The target is a colicin immunity domain-containing protein from Clostridium, possibly just one domain of it: MISEKLINLTKYYVLHERTKEEMIEFCNQYDVIFSNFAEEIFTEVNDVVYEILDEIFRIVDSYEPNEDIRNSEPYCIDEVSLKNNVKNELKDSDVNGLKRL

The starting binder is an antibody Fv: VH: EVQLQQSGPELVKPGASVKMSCKASGYRLLRYYIHWNKQSHGKSLEWIGYILPALGIIGYNHKFKGKATLTVDKSSSTAYMDVRTLTSEDSAVYYCGRIVAHEVDYWGQGTTLTVSS VL: DVLMTQTPLSLPVSLGDQASISCRSSQTLRRSFPRQKLEWYLQKPGQSPKLLIYKGKIKASGVPDRFSGSGSGTDFTLKISRVEAEDLGVYYCFQYLNFPYTFGGGTKLEIK

This is the structural model for those sequences.
Amino acid sequence: MISEKLINLTKYYVLHERTKEEMIEFCNQYDVIFSNFAEEIFTEVNDVVYEILDEIFRIVDSYEPNEDIRNSEPYCIDEVSLKNNVKNELKDSDVNGLKRL
Amino acid sequence: EVQLQQSGPELVKPGASVKMSCKASGYRLLRYYIHWNKQSHGKSLEWIGYILPALGIIGYNHKFKGKATLTVDKSSSTAYMDVRTLTSEDSAVYYCGRIVAHEVDYWGQGTTLTVSS
Amino acid sequence: DVLMTQTPLSLPVSLGDQASISCRSSQTLRRSFPRQKLEWYLQKPGQSPKLLIYKGKIKASGVPDRFSGSGSGTDFTLKISRVEAEDLGVYYCFQYLNFPYTFGGGTKLEIK
């Protein structure tokens, strides 16, 4: 399932120490998978899990590694906020139970 | 140091198939998208698809579904593209690349395919 | 599929001129943030393409300051403030927001 691959990707990057370049790569891969497979993901999971994956997508989309751009754009986040916000979404019990649905 | 080395030129007859290669060095092939593009002589590029080996995710341009097949040999760090049922319209230069949404792009040198009777 | 329309198809210049290349998409290339899912590439004769601009306006690594990208939504511009001989070739815009990903038809920058 694409949704399981997306969750596993997210855990691989977010639950470990990662460099800035690795977090950039995580965001790029998440973006491409979610944006191109959203309909398949929607059929694989319930609405609660889908909204969690969509929220992670919004967090990923708000990440801006360039400090000058981030300082000039409202609501852009850095690597620390990215990691912490995504970790908070992963703590939801419905996401952790995905394999059982 | 990052390099994508593509296989040499191919001259093939219509109806045949060809499998071209893209060998990665200087980085971990498994963790990055490899994109494939086609460029017919004197024309723009057409995006064929991508493969992300670590997740087994492959995306194809609908225009190339059934025509092109993307695979990876993890042990040799080599990506492959198989193009089947060749016609003269398949004559082009084919590029592999670690590209899209990065500040640095890496392209193979291209594989020239000539389909001729 | 997203149609990417480039103008002009050919842009003859003298060295030192400013050059401006336009790209228009049939659909917006932006989500919630100002970043655009648009790239600019230069292909010199006999070479692979090379990235100039990504995310609509950010210069790729090693790209000279004379290059700049601008625009948003559906209308994008690549500018070269002072054309040098090494800038000659074909310029392509590329969108990666909407599947399948698509290139523009190209703009050939050439000497008058």
């Amino acid at each position: 399932m694409i949704s399981e691959k997306l969750i596993n990707l997210t855990k691989y990057y977010v639950l470990h120490e990662r460099t800035k370049e690795e977090m950039i790569e995580f965001c790029n891969q998440y973006d491409v998978i979610f944006s191109n497979f959203a309909e398949e993901i929607f059929t694989e999971v319930n609405d609660v899990v889908y909204e969690i994956l969509d929220e992670i997508f919004r967090i990923v989309d708000s990440y801006e590694p360039n400090e000058d751009i981030r300082n000039s754009e409202p609501y852009c986040i850095d690597e620390v906020s990215l990691k912490n916000n995504v970790k908070n979404e992963l703590k939801d019990s419905d996401v952790n139970g995905l394999k059982r649905l | 140091e990052v390099q994508l080395q593509q296989s040499g030129p191919e001259l093939v007859k219509p109806g045949a198939s060809v499998k071209m290669s893209c060998k990665a060095s200087g980085y971990r092939l498994l963790r990055y998208y490899i994109h494939w593009n086609k460029q017919s002589h004197g024309k723009s590029l057409e995006w064929i698809g991508y493969i992300l080996p670590a997740l087994g995710i492959i995306g194809y341009n609908h225009k190339f579904k059934g025509k092109a097949t993307l695979t990876v040999d993890k042990s040799s760090s080599t990506a492959y593209m198989d193009v089947r049922t060749l016609t003269s319209e398949d004559s082009a230069v084919y590029y592999c690349g670690r590209i899209v949404a990065h500040e640095v792009d890496y392209w193979g040198q291209g594989t020239t395919l000539t389909v001729s009777s | 599929d997203v149609l990417m329309t480039q103008t002009p198809l050919s842009l003859p210049v003298s060295l030192g001129d400013q050059a401006s290349i336009s790209c228009r998409s049939s659909q917006t290339l932006r989500r919630s943030f100002p970043r655009q899912k648009l790239e600019w590439y230069l292909q010199k004769p006999g070479q692979s393409p090379k990235l100039l601009i990504y995310k609509g306006k950010i210069k790729a690594s090693g790209v000279p300051d004379r290059f700049s990208g601008s625009g948003s939504g559906t209308d994008f511009t690549l500018k070269i403030s002072r054309v040098e001989a090494e800038d000659l070739g074909v310029y392509y815009c590329f969108q990666y927001l909407n599947f399948p990903y698509t290139f523009g038809g190209g703009t050939k920058l050439e000497i008058k």

The site is largely helical. The heavy chain covers a nonpolar patch around target Leu9, Val32 and Ile33, while the light chain faces acidic Asp31, Asp61 and Glu64. Binder residues are always marked heavy or light, and unmarked residues belong to the target. Numbering runs sequentially along each chain. All structures and binding outcomes here are computed, not measured.

## Candidate 1

Problem: Heavy Leu55 rests against Leu9 and makes a backbone hydrogen bond to Lys5. Is heavy L55R likely to reinforce the interaction?

Solution: No, it is predicted to undermine it severely. The variant cannot be placed reliably on the target, so its contacts are unknown. Arginine plausibly suits neither nonpolar Leu9 nor positively charged Lys5.

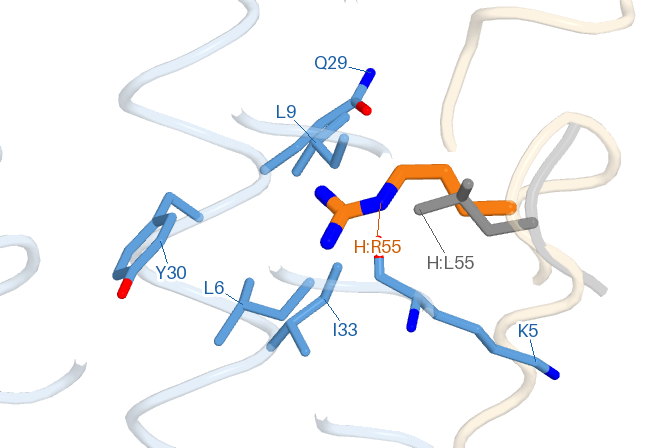
Heavy L55R is overlaid on the earlier pose near Lys5 and Leu9, with the old side chain gray, the new one orange and target residues blue. Only one of the repeated predictions is pictured each time, with dashes for its possible hydrogen bonds; a bond that most other predictions lack is treated as absent in the text.

## Candidate 2

Problem: Heavy Arg31 lies against Tyr12 and makes a backbone hydrogen bond to Gln29. Is heavy R31S expected to improve, impair or maintain binding?

Solution: It is predicted to improve binding, and becomes the working design. Serine touches Glu25, and light Phe99 gains contacts with Val32, Asn36 and Phe37, although some heavy-chain contacts lapse. The smaller residue may let the Fv settle more comfortably.

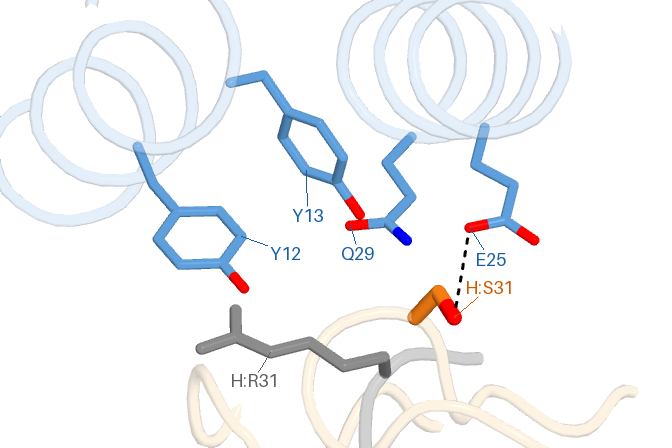
Heavy R31S is shown with Tyr12, Glu25 and Gln29.

## Candidate 3

Problem: Heavy Tyr50 touches Val32, light Lys37 pairs with Asp31 and Asp61, and light Phe99 covers Val32, Asn36 and Phe37. With heavy Y50I + light K37R + light F99Y, would binding remain the same?

Solution: No, it is predicted to fall sharply. Arginine keeps both salt bridges, but isoleucine makes no lasting contact and light Tyr99 loses Val32. Poorer packing there may be responsible, though no mutation is isolated.

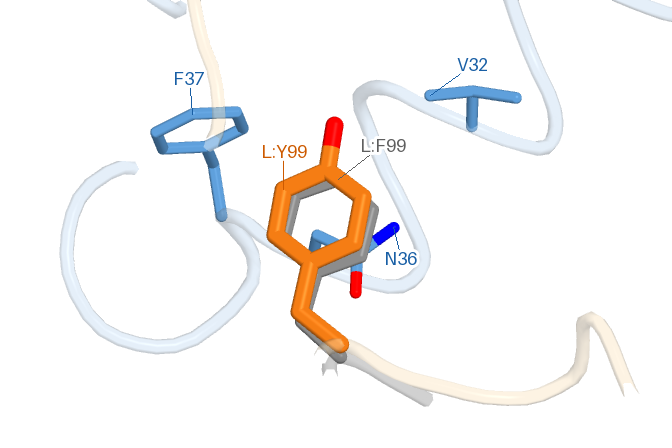
Light F99Y is shown with Val32, Asn36 and Phe37.

## Candidate 4

Problem: Heavy His102 grazes Ile24 and Asn28, light Arg35 hydrogen-bonds to the backbone of Asp61 and Tyr63, and light Lys57 pairs with Glu73. Is heavy H102Y + light R35G + light K57Y at least as good as the working design?

Solution: Yes, it is predicted to surpass it, and all three mutations carry forward. In a shifted pose, heavy Tyr102 nestles among Ile24, Cys27, Asn28, Tyr63 and Pro65. Glycine makes no stable contact, light Tyr57 hydrogen-bonds to Glu73, and light Tyr54 now engages Glu64. The larger heavy-chain ring probably fills a hollow, but the credit belongs to the set.

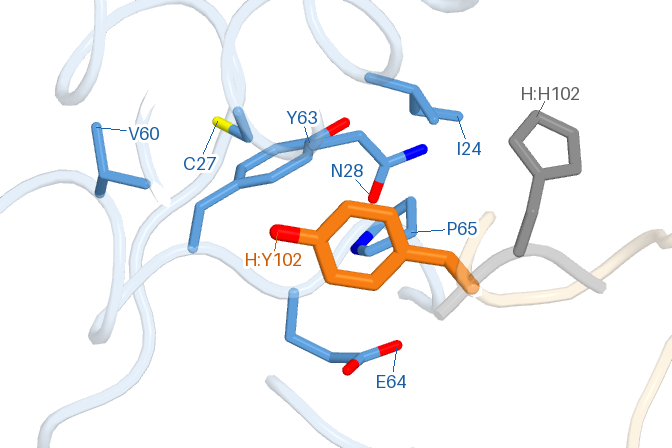
Heavy H102Y is shown among Ile24, Cys27, Asn28, Tyr63 and Pro65.

## Candidate 5

Problem: Light Phe33 leans on Tyr75, and light Tyr101 brushes Val32 and Asn36. Is light F33L + light Y101I likely to reinforce the interaction?

Solution: No, it is expected to weaken it greatly. Leucine meets Asp61 instead, isoleucine disengages, and the pose shifts, costing heavy-chain contacts with Lys5, Gln29 and Val32. One or both rings may help orient the Fv.

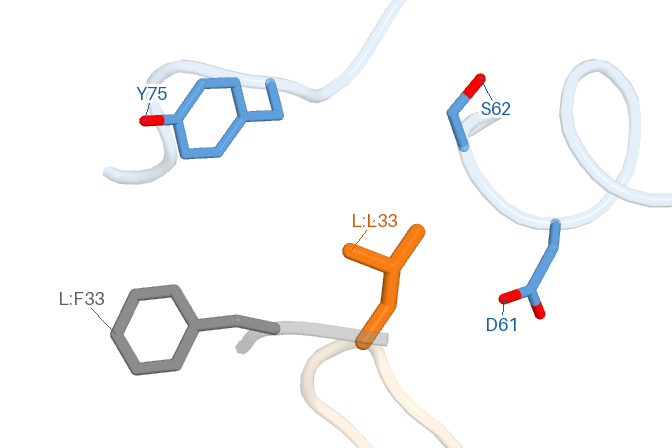
Light F33L is shown with Asp61, Ser62 and Tyr75.

## Candidate 6

Problem: Heavy Tyr50 touches Val32, while heavy Leu55 contacts Lys5 and Leu9. Is heavy Y50F + heavy L55I expected to improve, impair or maintain binding?

Solution: Predicted binding is about the same, and the working design stays. Phenylalanine still meets Val32, while isoleucine keeps the backbone bond to Lys5 and packs against Lys5 and Leu9. Similar nonpolar shapes appear sufficient.

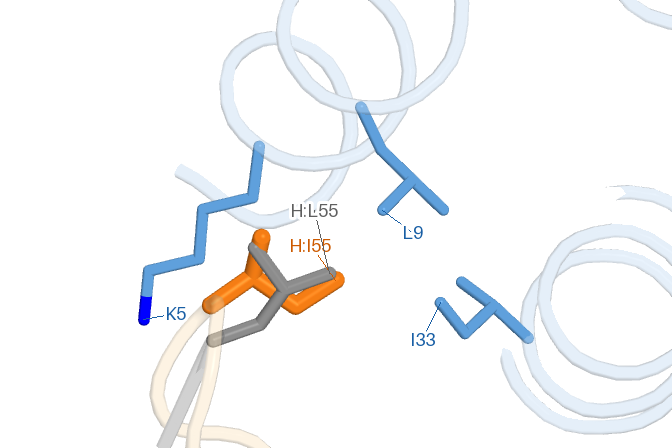
Heavy L55I is shown with Lys5, Leu9 and Ile33.

## Candidate 7

Problem: Heavy Tyr32 touches Glu25, light Phe33 touches Tyr75, and light Phe99 covers Val32 and Asn36. With heavy Y32S + light F33D + light F99D, would binding remain the same?

Solution: No, it is expected to decrease. Serine hydrogen-bonds to Glu25, but light Asp33 sits close to Asp61 and light Asp99 only skims Asn36. Charge repulsion and lost aromatic packing are plausible costs.

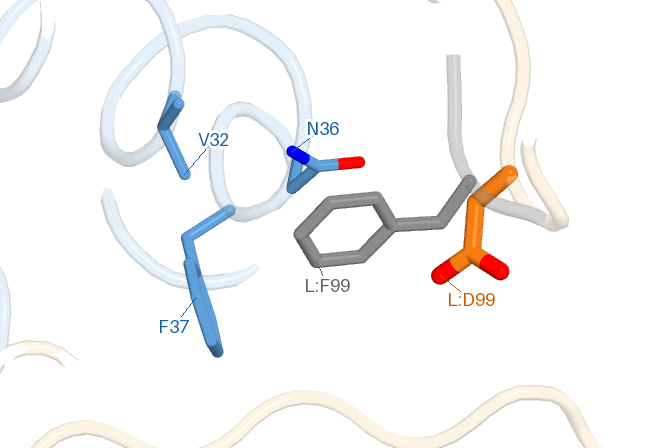
Light F99D is shown with Val32, Asn36 and Phe37.

## Candidate 8

Problem: Heavy Tyr27 has no regular partner, heavy Tyr33 touches Glu25 and hydrogen-bonds to Asn28, and light Ile58 meets Glu64 and Ile69. Does heavy Y27L + heavy Y33R + light I58T at least match the working design?

Solution: No, its predicted binding falls short. Leucine remains unengaged, arginine lies against Val32, and threonine keeps only Ile69. Heavy Tyr102 also loses Ile24, Cys27 and Tyr63, which may explain the decline.

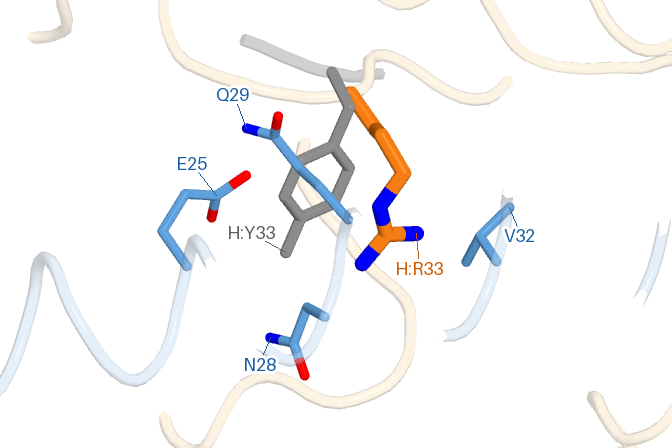
Heavy Y33R is shown with Glu25, Asn28 and Val32.

## Candidate 9

Problem: Heavy Tyr102 sits among Ile24, Cys27, Asn28, Tyr63 and Pro65. Is heavy Y102Q likely to reinforce the interaction?

Solution: No, it is predicted to undermine it badly. Glutamine trades that packing for a hydrogen bond to Glu25, the pose shifts, and light-chain contacts with Asp61 and Glu64 are lost. This lone mutation suggests that the ring anchors the wider interface.

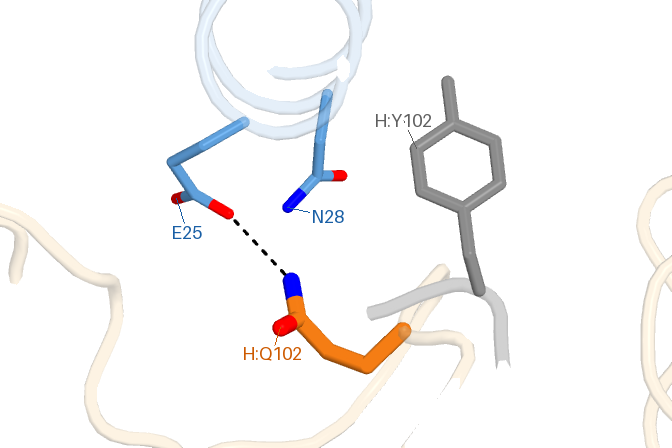
Heavy Y102Q is shown near Glu25 and Asn28, with the earlier binder overlaid on the new pose.

## Candidate 10

Problem: Heavy Ala54 makes no lasting contact, and light Ser32 hydrogen-bonds to Asp61. Is heavy A54W + light S32Y expected to improve, impair or maintain binding?

Solution: It is predicted to improve binding, and both mutations join the working design. Tryptophan reaches Leu9 and Tyr12. Tyrosine lies across Phe57, Arg58 and Asp61, with a backbone hydrogen bond to Asp61. Both rings seem to cover surface that small residues leave open, though their separate contributions are unknown.

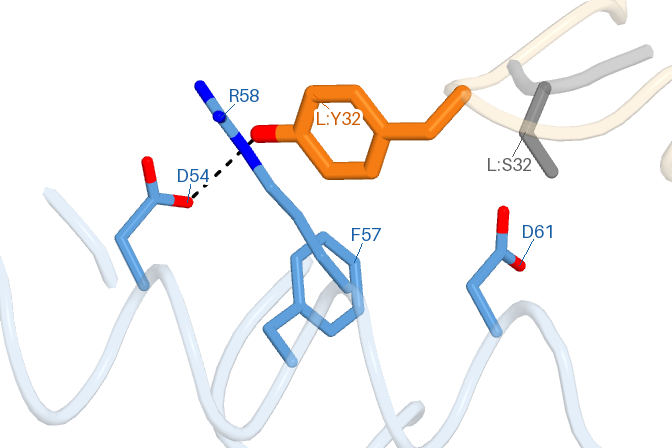
Light S32Y is shown with Phe57, Arg58 and Asp61.

## Candidate 11

Problem: Heavy Tyr33 touches Glu25, heavy Tyr102 fills the hollow between Ile24 and Tyr63, and light Phe99 covers Val32, Asn36 and Phe37. With heavy Y33H + heavy Y102W + light F99T, would binding remain the same?

Solution: No, it is predicted to drop steeply. Histidine moves to Val32, tryptophan keeps Cys27, Tyr63 and Pro65 but loses Ile24 and Asn28, and threonine scarcely reaches Asn36. Tryptophan may be too bulky and threonine too small, but the blame cannot be divided.

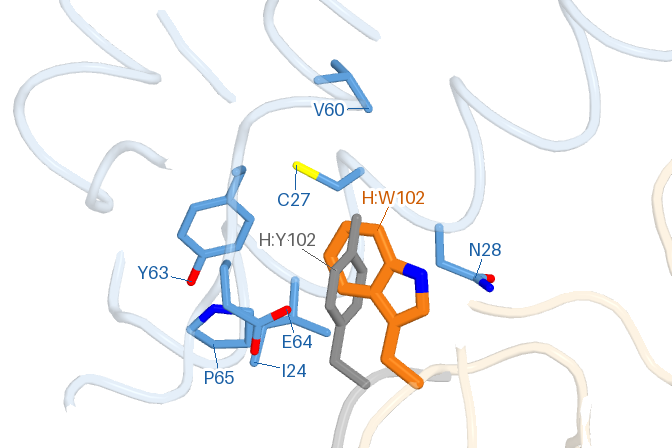
Heavy Y102W is shown among Ile24, Cys27, Tyr63 and Pro65.

## Candidate 12

Problem: Light Tyr32 covers Phe57, Arg58 and Asp61, and light Phe99 covers Val32, Asn36 and Phe37. Is light Y32I + light F99L at least as good as the working design?

Solution: No, it is expected to fall far short. Isoleucine only grazes Asp61, and leucine retains just Asn36. Being nonpolar is apparently not enough, and at least one position seems to need a ring's breadth.

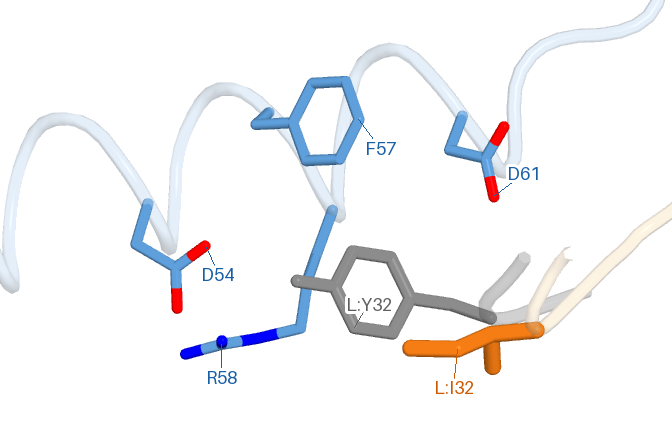
Light Y32I is shown with Phe57, Arg58 and Asp61.

## Candidate 13

Problem: Heavy Leu52 touches Gln29, while light Gly35 has no stable partner. Is heavy L52I + light G35S likely to reinforce the interaction?

Solution: No, it is expected to leave it much as it is, and neither mutation is kept. Isoleucine holds Gln29 and adds Ile33, while serine brushes Tyr75. Contacts gained and lost elsewhere may cancel out.

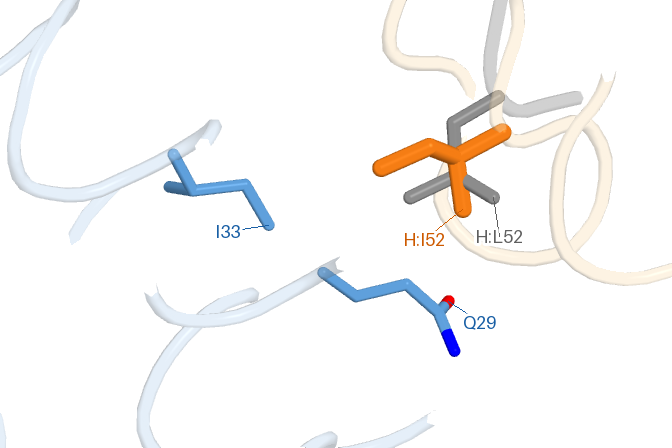
Heavy L52I is shown with Gln29 and Ile33.

## Candidate 14

Problem: Light Lys37 forms salt bridges with Asp31 and Asp61. Is light K37R alone expected to improve, impair or maintain binding?

Solution: It is predicted to maintain binding, so lysine stays. Arginine bridges the same acids, suggesting that either positive side chain serves. This points to the other mutations as the likelier trouble in candidate 3.

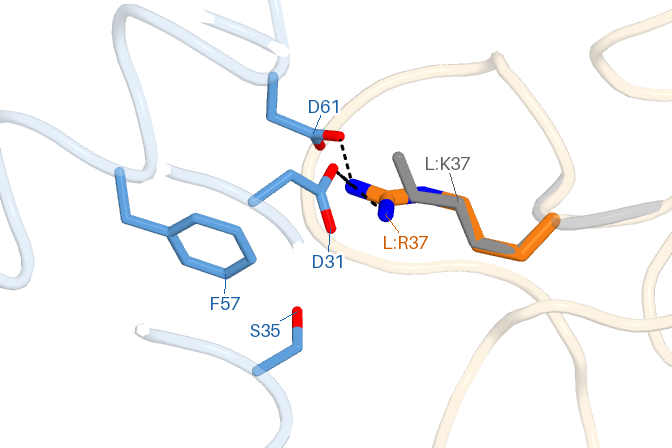
Light K37R is shown with Asp31 and Asp61.

## Candidate 15

Problem: Light Tyr101 hydrogen-bonds to Asn36. If light Y101L were the only difference, would binding remain the same?

Solution: No, a large decrease is predicted. Leucine loses touch with the target, and light Tyr32 loses its backbone bond to Asp61. Lacking both ring and hydroxyl, leucine probably can neither reach Asn36 nor brace the nearby loops, consistent with candidate 5.

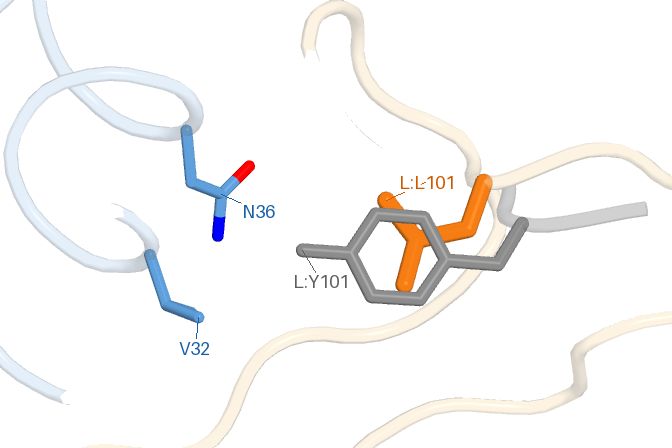
Light Y101L is shown with Val32 and Asn36.

## Candidate 16

Problem: Heavy Leu55 contacts Lys5 and Leu9, light Tyr54 touches and hydrogen-bonds to Glu64, and light Ile58 meets Glu64 and Ile69. Does heavy L55E + light Y54W + light I58F at least match the working design?

Solution: No, its modelled binding falls far below. Glutamate keeps only the backbone bond to Lys5, tryptophan makes no consistent contact, and phenylalanine retains only Ile69. Uncovering Leu9 and loosening the hold on Glu64 may both contribute.

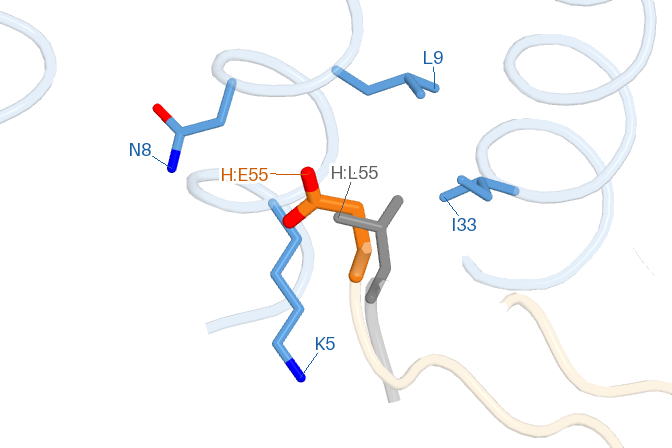
Heavy L55E is shown with Lys5, Leu9 and Ile33.

## Candidate 17

Problem: Light Lys37 pairs with Asp31 and Asp61, and light Leu97 skims Ser35. Is light K37R + light L97Y likely to reinforce the interaction?

Solution: No, little change is predicted, and the working design stands. The salt bridges persist, and tyrosine only brushes Ser35 and Asn36. A ring at this edge presumably buries too little surface to help.

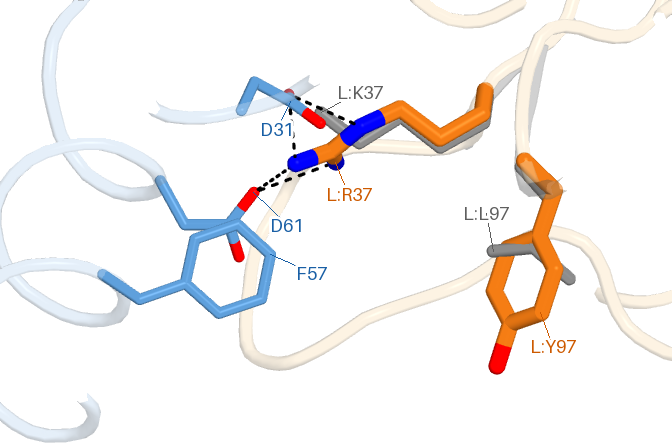
Light K37R + light L97Y is shown with Asp31, Phe57 and Asp61.

## Candidate 18

Problem: Heavy Leu29 rests on Glu22 and Glu25, and light Tyr54, a framework residue, holds Glu64. Is heavy L29F + light Y54L expected to improve, impair or maintain binding?

Solution: It is predicted to impair binding. Neither new residue stays in contact with the target, and heavy Arg98 loses its salt bridge to Glu25. New polar contacts with Glu21 and Glu25 apparently fail to compensate, and either mutation could be responsible.

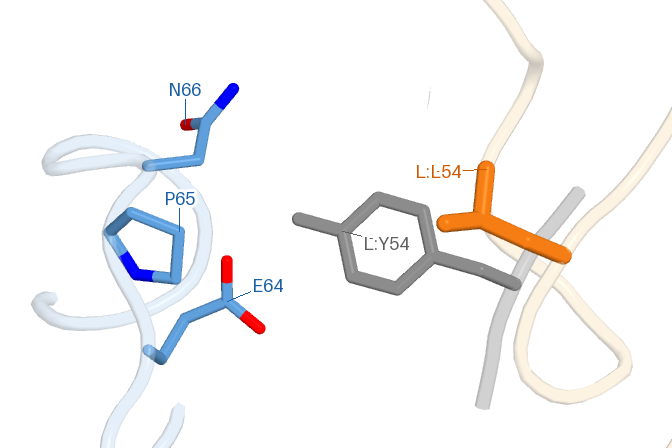
Light Y54L is shown with Glu64, Pro65 and Asn66.

## What the predictions favor

The best design is candidate 10, predicted to bind far better than the start. It carries heavy R31S + heavy A54W + heavy H102Y + light S32Y + light R35G + light K57Y.

Its sequence is: VH: EVQLQQSGPELVKPGASVKMSCKASGYRLLSYYIHWNKQSHGKSLEWIGYILPWLGIIGYNHKFKGKATLTVDKSSSTAYMDVRTLTSEDSAVYYCGRIVAYEVDYWGQGTTLTVSS VL: DVLMTQTPLSLPVSLGDQASISCRSSQTLRRYFPGQKLEWYLQKPGQSPKLLIYKGYIKASGVPDRFSGSGSGTDFTLKISRVEAEDLGVYYCFQYLNFPYTFGGGTKLEIK

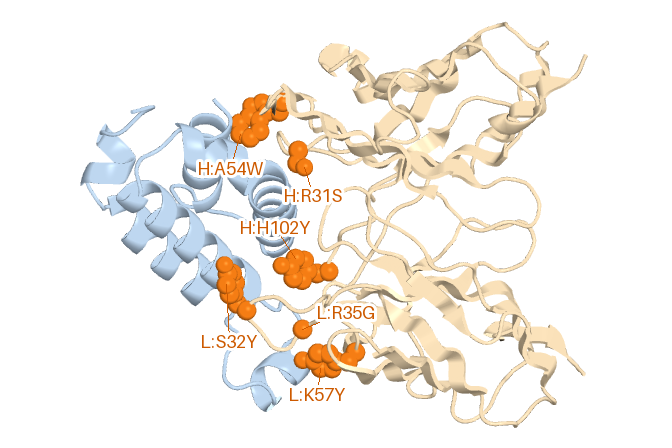
The final complex has the target in pale blue, the binder in pale orange and the mutated side chains as orange spheres.

The predictions favor well-fitted aromatic rings across this site. The clearest cases, each tested by a lone mutation, are heavy Tyr102 in the hollow between Ile24 and Tyr63, and light Tyr101 beside Asn36. Grouped mutations also support heavy Trp54 on Leu9 and Tyr12, light Tyr32 on Phe57 and Arg58, light Phe99 on Val32 and Phe37, and light Tyr54 at Glu64.

Around these rings, they favor leucine or isoleucine at heavy 52 and heavy 55, tyrosine or phenylalanine at heavy 50, and serine over arginine at heavy 31. Lysine and arginine serve about equally at light 37, between Asp31 and Asp61.

They disfavor either charge at heavy 55, an acid at light 33 near Asp61, and smaller side chains in place of the main contact rings. Bulk alone is no guide, since candidates with tryptophan at heavy 102 or light 54 fare poorly, albeit alongside other mutations. A larger residue is expected to help where it reaches uncovered target surface without unseating its neighbors.